The target is bacterial histone H1.

Target sequence: MSRFTELRDLVNSFEKDFIKFYDKGNKSAGTRVRKAMNELKRKAQEIRKEVQELKAKMTEGGENPPTQ

Starting minibinder sequence: SRREAIRFVRRVERVAKRLIREMAETGNLSLIEELLLVLYDSYTYLQAAERGASPEELERIRRRTERALRRVIRENRRDRAAQ

A model of the two together, with the target as the first chain:
């Protein structure tokens, strides 16, 4: 479950930056949002790959997928 | 408007934090991937609003994001009920 904790902390970080920079019109806010969007896309791709691997293992063995 | 887009993003973030906590209990990784893409779309909406995108484009992004969020909420409820 460290992945869920990691993602929760990531969202909290985005929320804080979002409120702080958009309320003040900070020019660097757009750059941070762009970086956050790239990180979200990368994480989604990682999770998609992990899910596909788990499904392949379940089809092959019929057991619960391993978690680390 | 920009203010409306900010308010929308904040709503999505609040819902996402709650859903992530619930998904940790069920362990549904594929659903959390969908949630991350919803968050991505909400930020895309804000970026589009800041760049002066047409109202039609903004409405399209907003509708897509809301539809995806509703689906994630529904699927999460089904997962929790099955657990």
């Amino acid at each position: 479950m460290s992945r869920f904790t990691e993602l929760r902390d990531l969202v909290n970080s985005f929320e804080k930056d979002f409120i702080k920079f958009y309320d003040k019109g900070n020019k660097s806010a757009g750059t941070r949002v762009r970086k956050a969007m790239n990180e979200l896309k990368r994480k989604a791709q990682e999770i998609r790959k992990e899910v596909q691997e788990l499904k392949a293992k379940m089809t092959e063995g019929g057991e619960n997928p391993p978690t680390q | 408007s920009r203010r409306e887009a900010i308010r929308f993003v904040r709503r999505v973030e609040r819902v996402a934090k709650r859903l992530i906590r619930e998904m940790a209990e069920t362990g549904n990784l594929s659903l959390i991937e969908e949630l991350l893409l919803v968050l991505y779309d909400s930020y895309t909406y804000l970026q589009a609003a800041e760049r002066g995108a047409s109202p039609e484009e903004l409405e399209r992004i907003r509708r897509r994001t809301e539809r995806a969020l509703r689906r994630v909420i529904r699927e999460n409820r089904r997962d929790r009920a099955a657990q």

All structures and binding outcomes described here were computed, not measured in an experiment.

## Design 1

K17H/Q47Y came out behind the starting design in the prediction. Binder Lys17, on helix 1, had touched target Val11, hydrogen-bonded to Asn12 and formed a salt bridge with Glu15. Binder Gln47, on helix 2, had rested against target Val33 and Met37. Histidine is shorter than lysine and mostly uncharged, so it may have lost the bridge, but the variant could not be placed reliably.

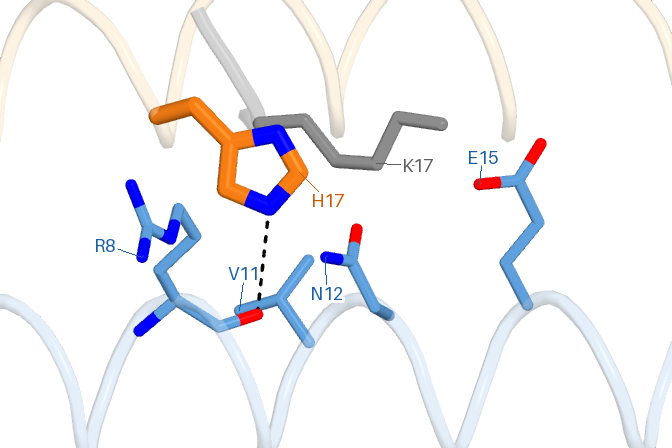
K17H beside target Val11, Asn12 and Glu15, with the old side chain gray, the new one orange and target residues blue. Each close-up shows one of several predicted models, with close polar atoms joined by dashes; a bond that most other predictions lack is treated as absent in the text.

## Design 2

Predicted affinity was lower for K17R/Y40A. Arginine kept the positive charge at binder position 17, whereas alanine removed the ring that had covered target Met37, Leu40 and Lys41. Lost packing is a plausible cause, although no dependable structure emerged to check it.

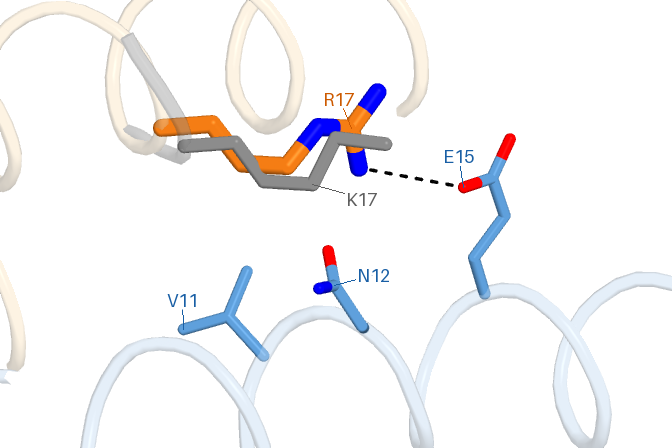
K17R with target Val11, Asn12 and Glu15.

## Design 3

I6M/L46V also fell behind in the prediction. Binder Ile6 and Leu46 had both contacted target Tyr22, from different helices. A more flexible methionine and a shorter valine might hold that ring less snugly, but their positions were uncertain.

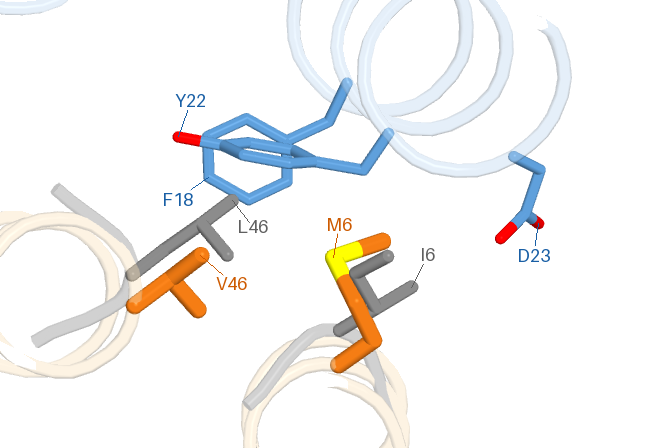
I6M/L46V near target Phe18, Tyr22 and Asp23.

## Design 4

With R10E/L37I, predicted affinity dropped. Binder Arg10 had lain against target Ile19, and binder Leu37 against target Ala44. One mutation reversed a charge, and the other moved a branch next to the backbone, which helices tolerate less well. Without a trustworthy model, the cause remained open.

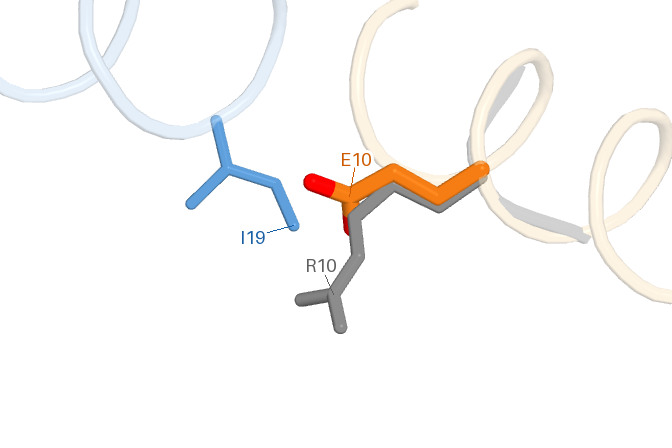
R10E laid onto the earlier design's pose, beside target Ile19.

## Design 5

The prediction put E33L/Y40S behind the starting design. Binder Glu33 had touched target Ala44 and Arg48, and leucine removed a negative charge near that arginine. Serine, like alanine before it, probably could not fill the space of binder Tyr40. The binding geometry was unresolved.

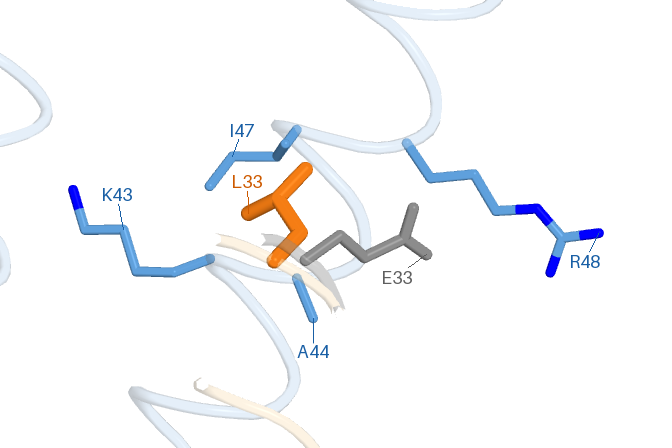
E33L laid onto the earlier design's pose, with target Ala44, Ile47 and Arg48.

## Design 6

L36P/Y40L had lower predicted affinity, leaving the starting design as the incumbent. Binder Leu36 had sat among target Leu7, Leu40, Lys43 and Ala44. Proline lacks the backbone hydrogen that a helix uses for bonding and may have distorted helix 2, while binder position 40 again lost its ring. No reliable complex was obtained.

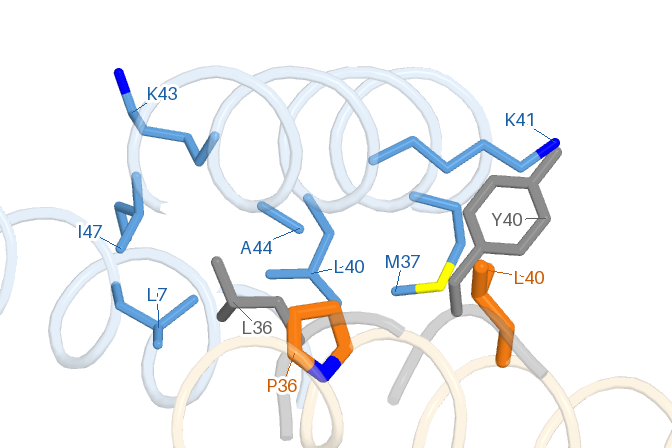
L36P/Y40L among target Leu7, Met37, Leu40, Lys41 and Ala44.

## Design 7

S30E came out far ahead in the prediction and became the incumbent. Binder Ser30 had touched target Val51; glutamate kept that contact and added a salt bridge to target Lys55. Elsewhere, binder Ile6 and Arg10 gained target Phe18, and binder Val9 gained target Phe14. The hydrogen bond to target Asn12 disappeared, as did contacts from binder Ile20 to target Leu7 and binder Leu29 to target Phe4. This single mutation accounted for the gain, but it could have acted through the bridge, the wider repacking or both.

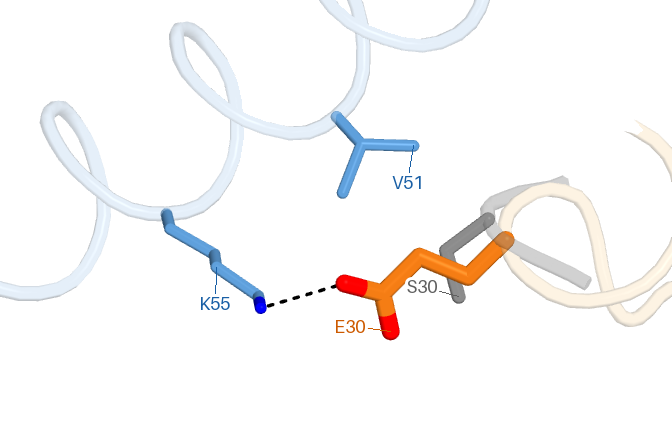
S30E with target Val51 and Lys55.

## Design 8

I20V/E30Y fell far behind the new incumbent in the prediction. Binder Ile20 had contacted target Arg8 and Val11, and valine offered less reach. Tyrosine could not keep the salt bridge to target Lys55. Either change may have mattered, and the variant had no well-defined placement.

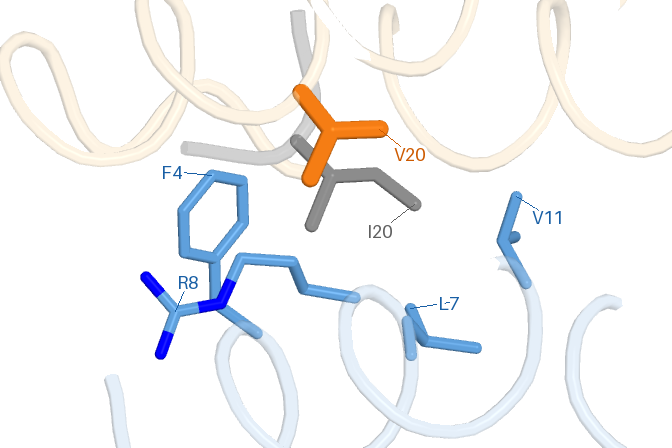
I20V with target Phe4, Leu7, Arg8 and Val11.

## Design 9

Predicted affinity was much lower after E50I alone. Binder Glu50 had hydrogen-bonded to target Tyr22, whereas isoleucine only grazed target Val33. The recently gained contacts with target Phe14 and Phe18 also vanished, and the older ones returned. This suggests that the hydrogen bond helped position the binder, a job that a nonpolar side chain could not take over.

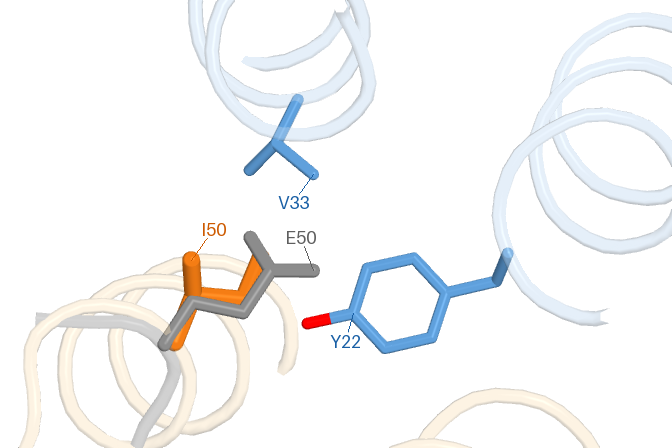
E50I with target Tyr22 and Val33, the old binder laid onto the new pose.

## Design 10

L29R/L36M finished far behind in the prediction. Binder position 29 made only glancing contacts before and after. Binder Met36 kept leucine's contacts with target Leu7, Leu40 and Ala44 and added Lys43, yet binder Leu39 lost target Val11 and binder Tyr43 lost target Phe14. Those losses may have contributed, but the contacts do not clearly explain so large a drop.

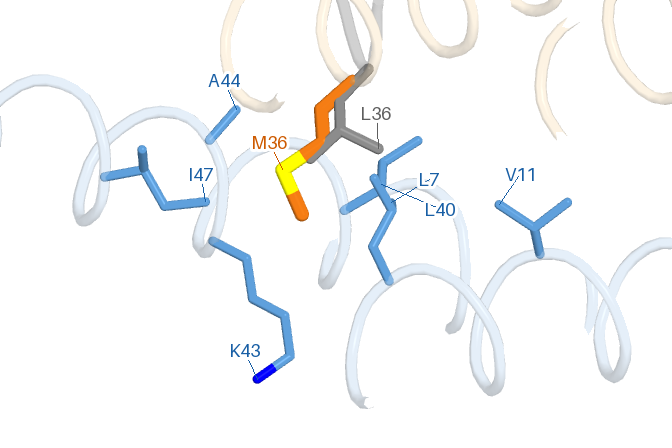
L36M among target Leu7, Leu40, Lys43 and Ala44.

## Design 11

For E30R/L39E, predicted affinity was far lower. Arginine replaced the partner of target Lys55 with a like charge. Binder Leu39 had rested on target Val11, so glutamate there would bring a charge into nonpolar surroundings, where shedding water is costly. That explanation is tentative, since the complex could not be modelled with confidence.

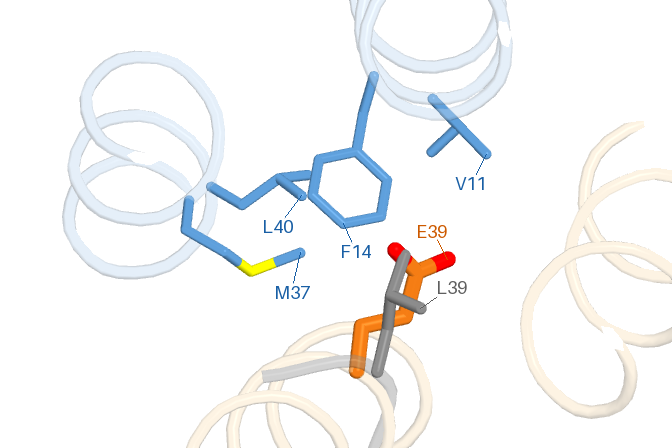
L39E laid onto the earlier design's pose, with target Val11, Phe14, Met37 and Leu40.

## Design 12

A16I/I20E came out well behind the incumbent, with a large fall in predicted affinity. Binder Ala16 had made no steady contact, and isoleucine reached target Leu7. Binder Glu20 exchanged target Val11 for Phe4 and formed a salt bridge with target Arg8. Further along, however, helix 1 lost contacts with target Phe14 and Phe18. A new salt bridge apparently need not repay lost hydrophobic packing.

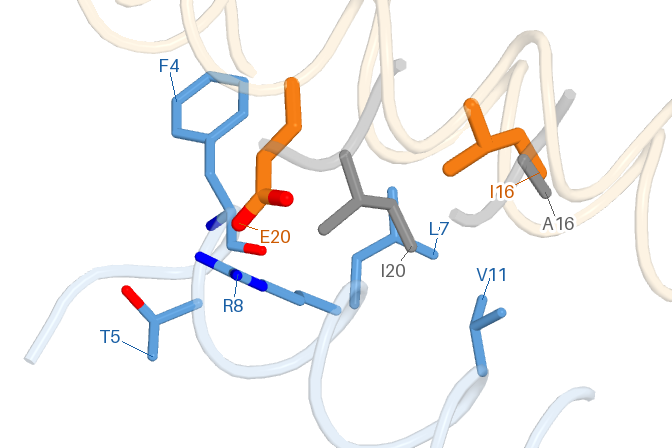
A16I/I20E near target Phe4, Leu7, Arg8 and Val11.

## Design 13

K17Y/L37Y sharply lowered predicted affinity. Binder Lys17 had paired with target Glu15, and tyrosine carried no charge to do the same. Binder Leu37 had fitted against target Ala44, where a large ring may have been crowded. No convincing structure was available to test either idea.

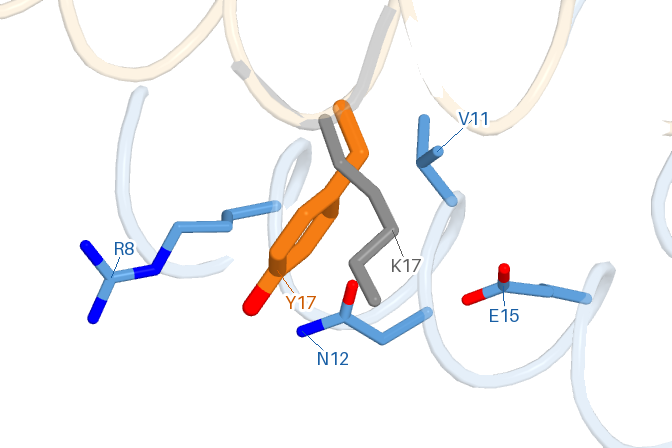
K17Y laid onto the earlier design's pose, with target Val11, Asn12 and Glu15.

## Design 14

E13I/E30K came out ahead in the prediction, and both mutations were carried forward. Binder Glu13 had lain against target Phe14, Glu15 and Phe18, placing two negative charges close together. Isoleucine kept those contacts without the repulsion and probably suited the aromatic rings better. Binder Lys30 lost the bridge to target Lys55 and only brushed Val51, so that bridge was dispensable in this combination. Position 13 is the likelier source of the gain, though neither mutation was tried alone.

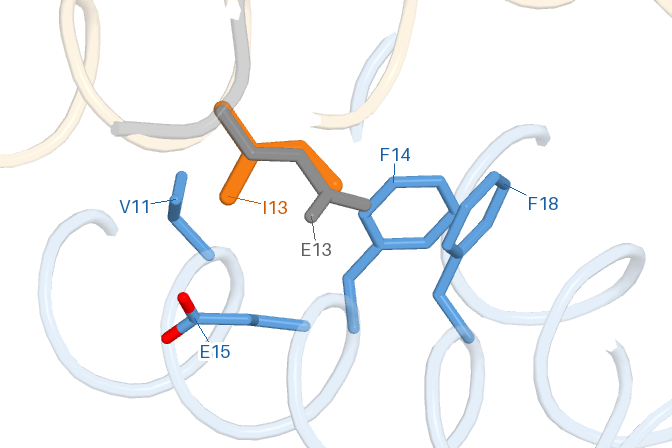
E13I with target Phe14, Glu15 and Phe18.

## Design 15

The prediction placed I20V/L29V far behind the new incumbent. Binder Val20 kept target Arg8 but no longer reached Val11, and binder position 29 traded target Glu50 for Arg3. Both side chains became shorter, which may have loosened this end of the interface.

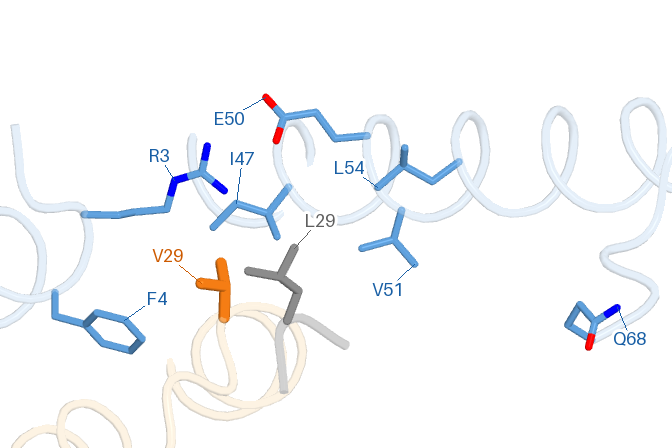
L29V near target Arg3, Phe4, Ile47 and Glu50.

## Design 16

K17R/Y40P gave lower predicted affinity. Binder Arg17 kept the bridge to target Glu15, touched Val11 and hydrogen-bonded to Asn12. Binder Pro40 retained target Met37 and Lys41 and added Leu40, while binder Glu50 lost its packing against target Tyr22. The local contacts do not explain the decline; strain from proline within helix 2 might.

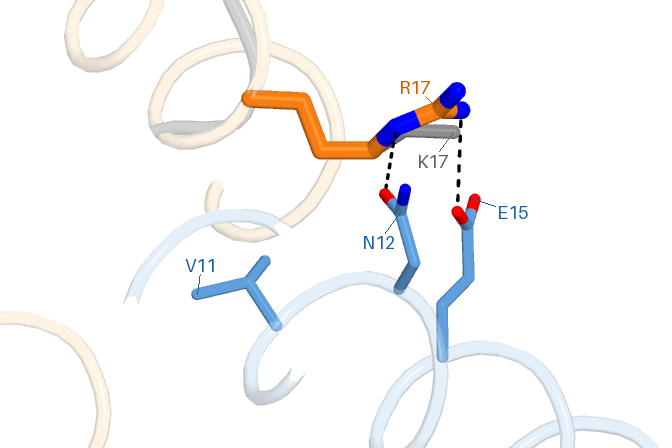
K17R beside target Val11, Asn12 and Glu15.

## Design 17

E33A/Y43W came out about level in the prediction, so the incumbent stayed. Binder Tyr43 had touched target Val33, Arg34 and Met37; tryptophan gave up Arg34 but reached target Phe14, Phe18 and Tyr22. Binder Ala33 lost target Arg48, which instead met binder Leu37 and formed a salt bridge with binder Glu34. Gains and losses may have cancelled, or both mutations may have been nearly neutral.

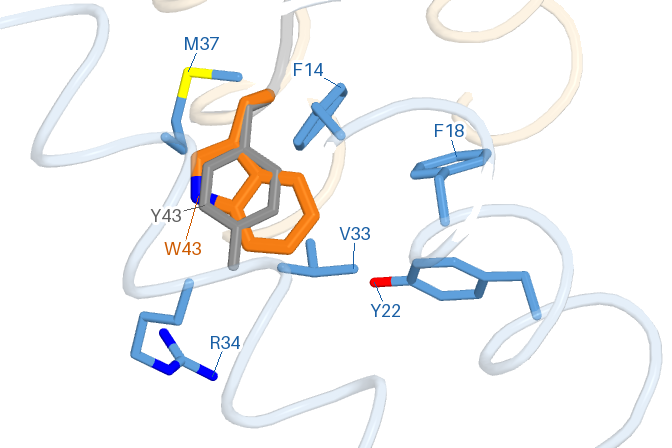
Y43W among target Phe14, Phe18, Tyr22, Val33 and Met37.

## Design 18

Predicted affinity fell steeply with R10L/Y43L. Binder Leu10 still touched target Phe18 but lost the salt bridge that arginine had made with target Asp23. Binder Leu43 kept target Met37 and exchanged Val33 and Arg34 for Phe14 and Phe18. The new nonpolar contacts seemingly could not make up for the lost charge pair, the lost ring or both.

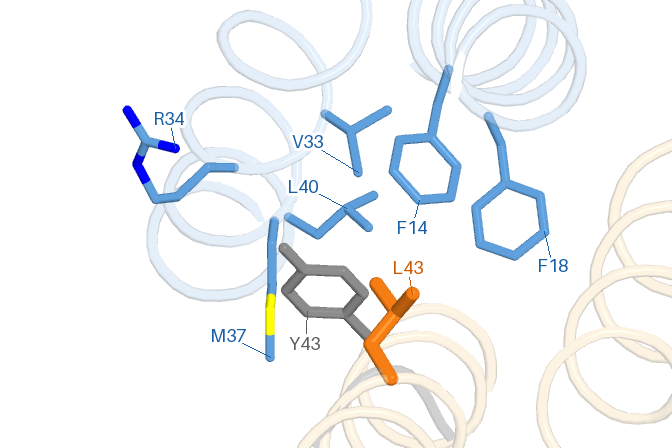
Y43L with target Phe14, Phe18, Val33, Arg34 and Met37.

## Design 19

I32L/I61K had higher predicted affinity and became the incumbent. Binder Ile32 had contacted target Phe4, whereas leucine, which branches further from the backbone, also reached target Arg3 and Ile47. Binder Ile20, Met23 and Leu29 all gained contact with target Phe4. Binder position 61, on helix 3, had no steady target contact in either form. Closer packing around Phe4 is thus the likelier explanation, although an indirect effect of I61K cannot be excluded.

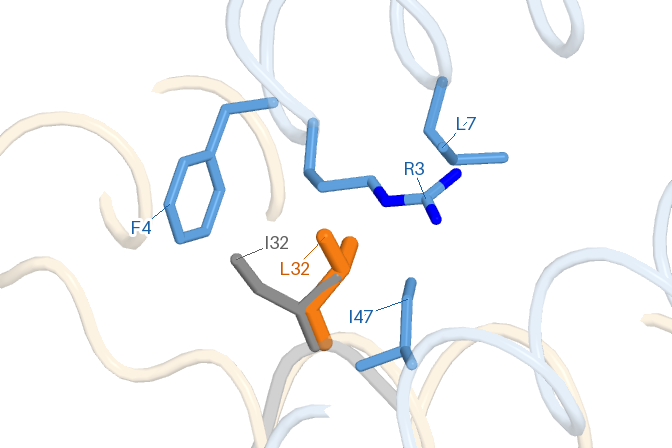
I32L with target Arg3, Phe4, Leu7 and Ile47.

## The resulting binder

Design 19 was the best overall and came out far ahead of the start in the prediction, with a confidently modelled interface. It differed from the start by E13I/S30K/I32L/I61K.

Final sequence: SRREAIRFVRRVIRVAKRLIREMAETGNLKLLEELLLVLYDSYTYLQAAERGASPEELERKRRRTERALRRVIRENRRDRAAQ

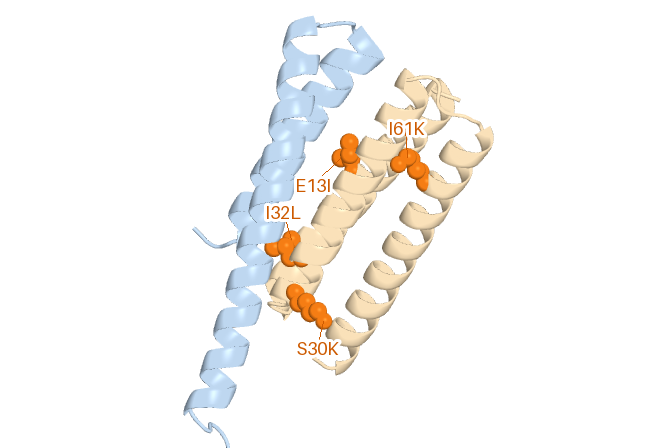
The whole final complex, with the target pale blue, the binder pale orange and side chains that differ from the start as orange spheres.

## What this target wants

The predictions favored nonpolar side chains along binder helices 1 and 2: Ile13 against target Phe14 and Phe18, Ile20, Leu29 and Leu32 around target Phe4, and Leu36 and Leu39 against target Leu40. The best design kept aromatic rings at binder positions 40 and 43, beside target Met37. It also kept polar partners, with binder Glu50 bonding to target Tyr22, binder Lys17 to target Glu15 and binder Arg10 to target Asp23. At binder position 30, glutamate was strongly favored over serine, although lysine was accepted alongside Ile13.

The predictions disfavored replacing binder Glu50 with isoleucine. Less certainly, because the mutations came in pairs, they argued against shortening or charging the nonpolar contact residues, putting proline in helix 2, removing the salt bridges of helix 1 and leaving an acidic side chain beside target Glu15.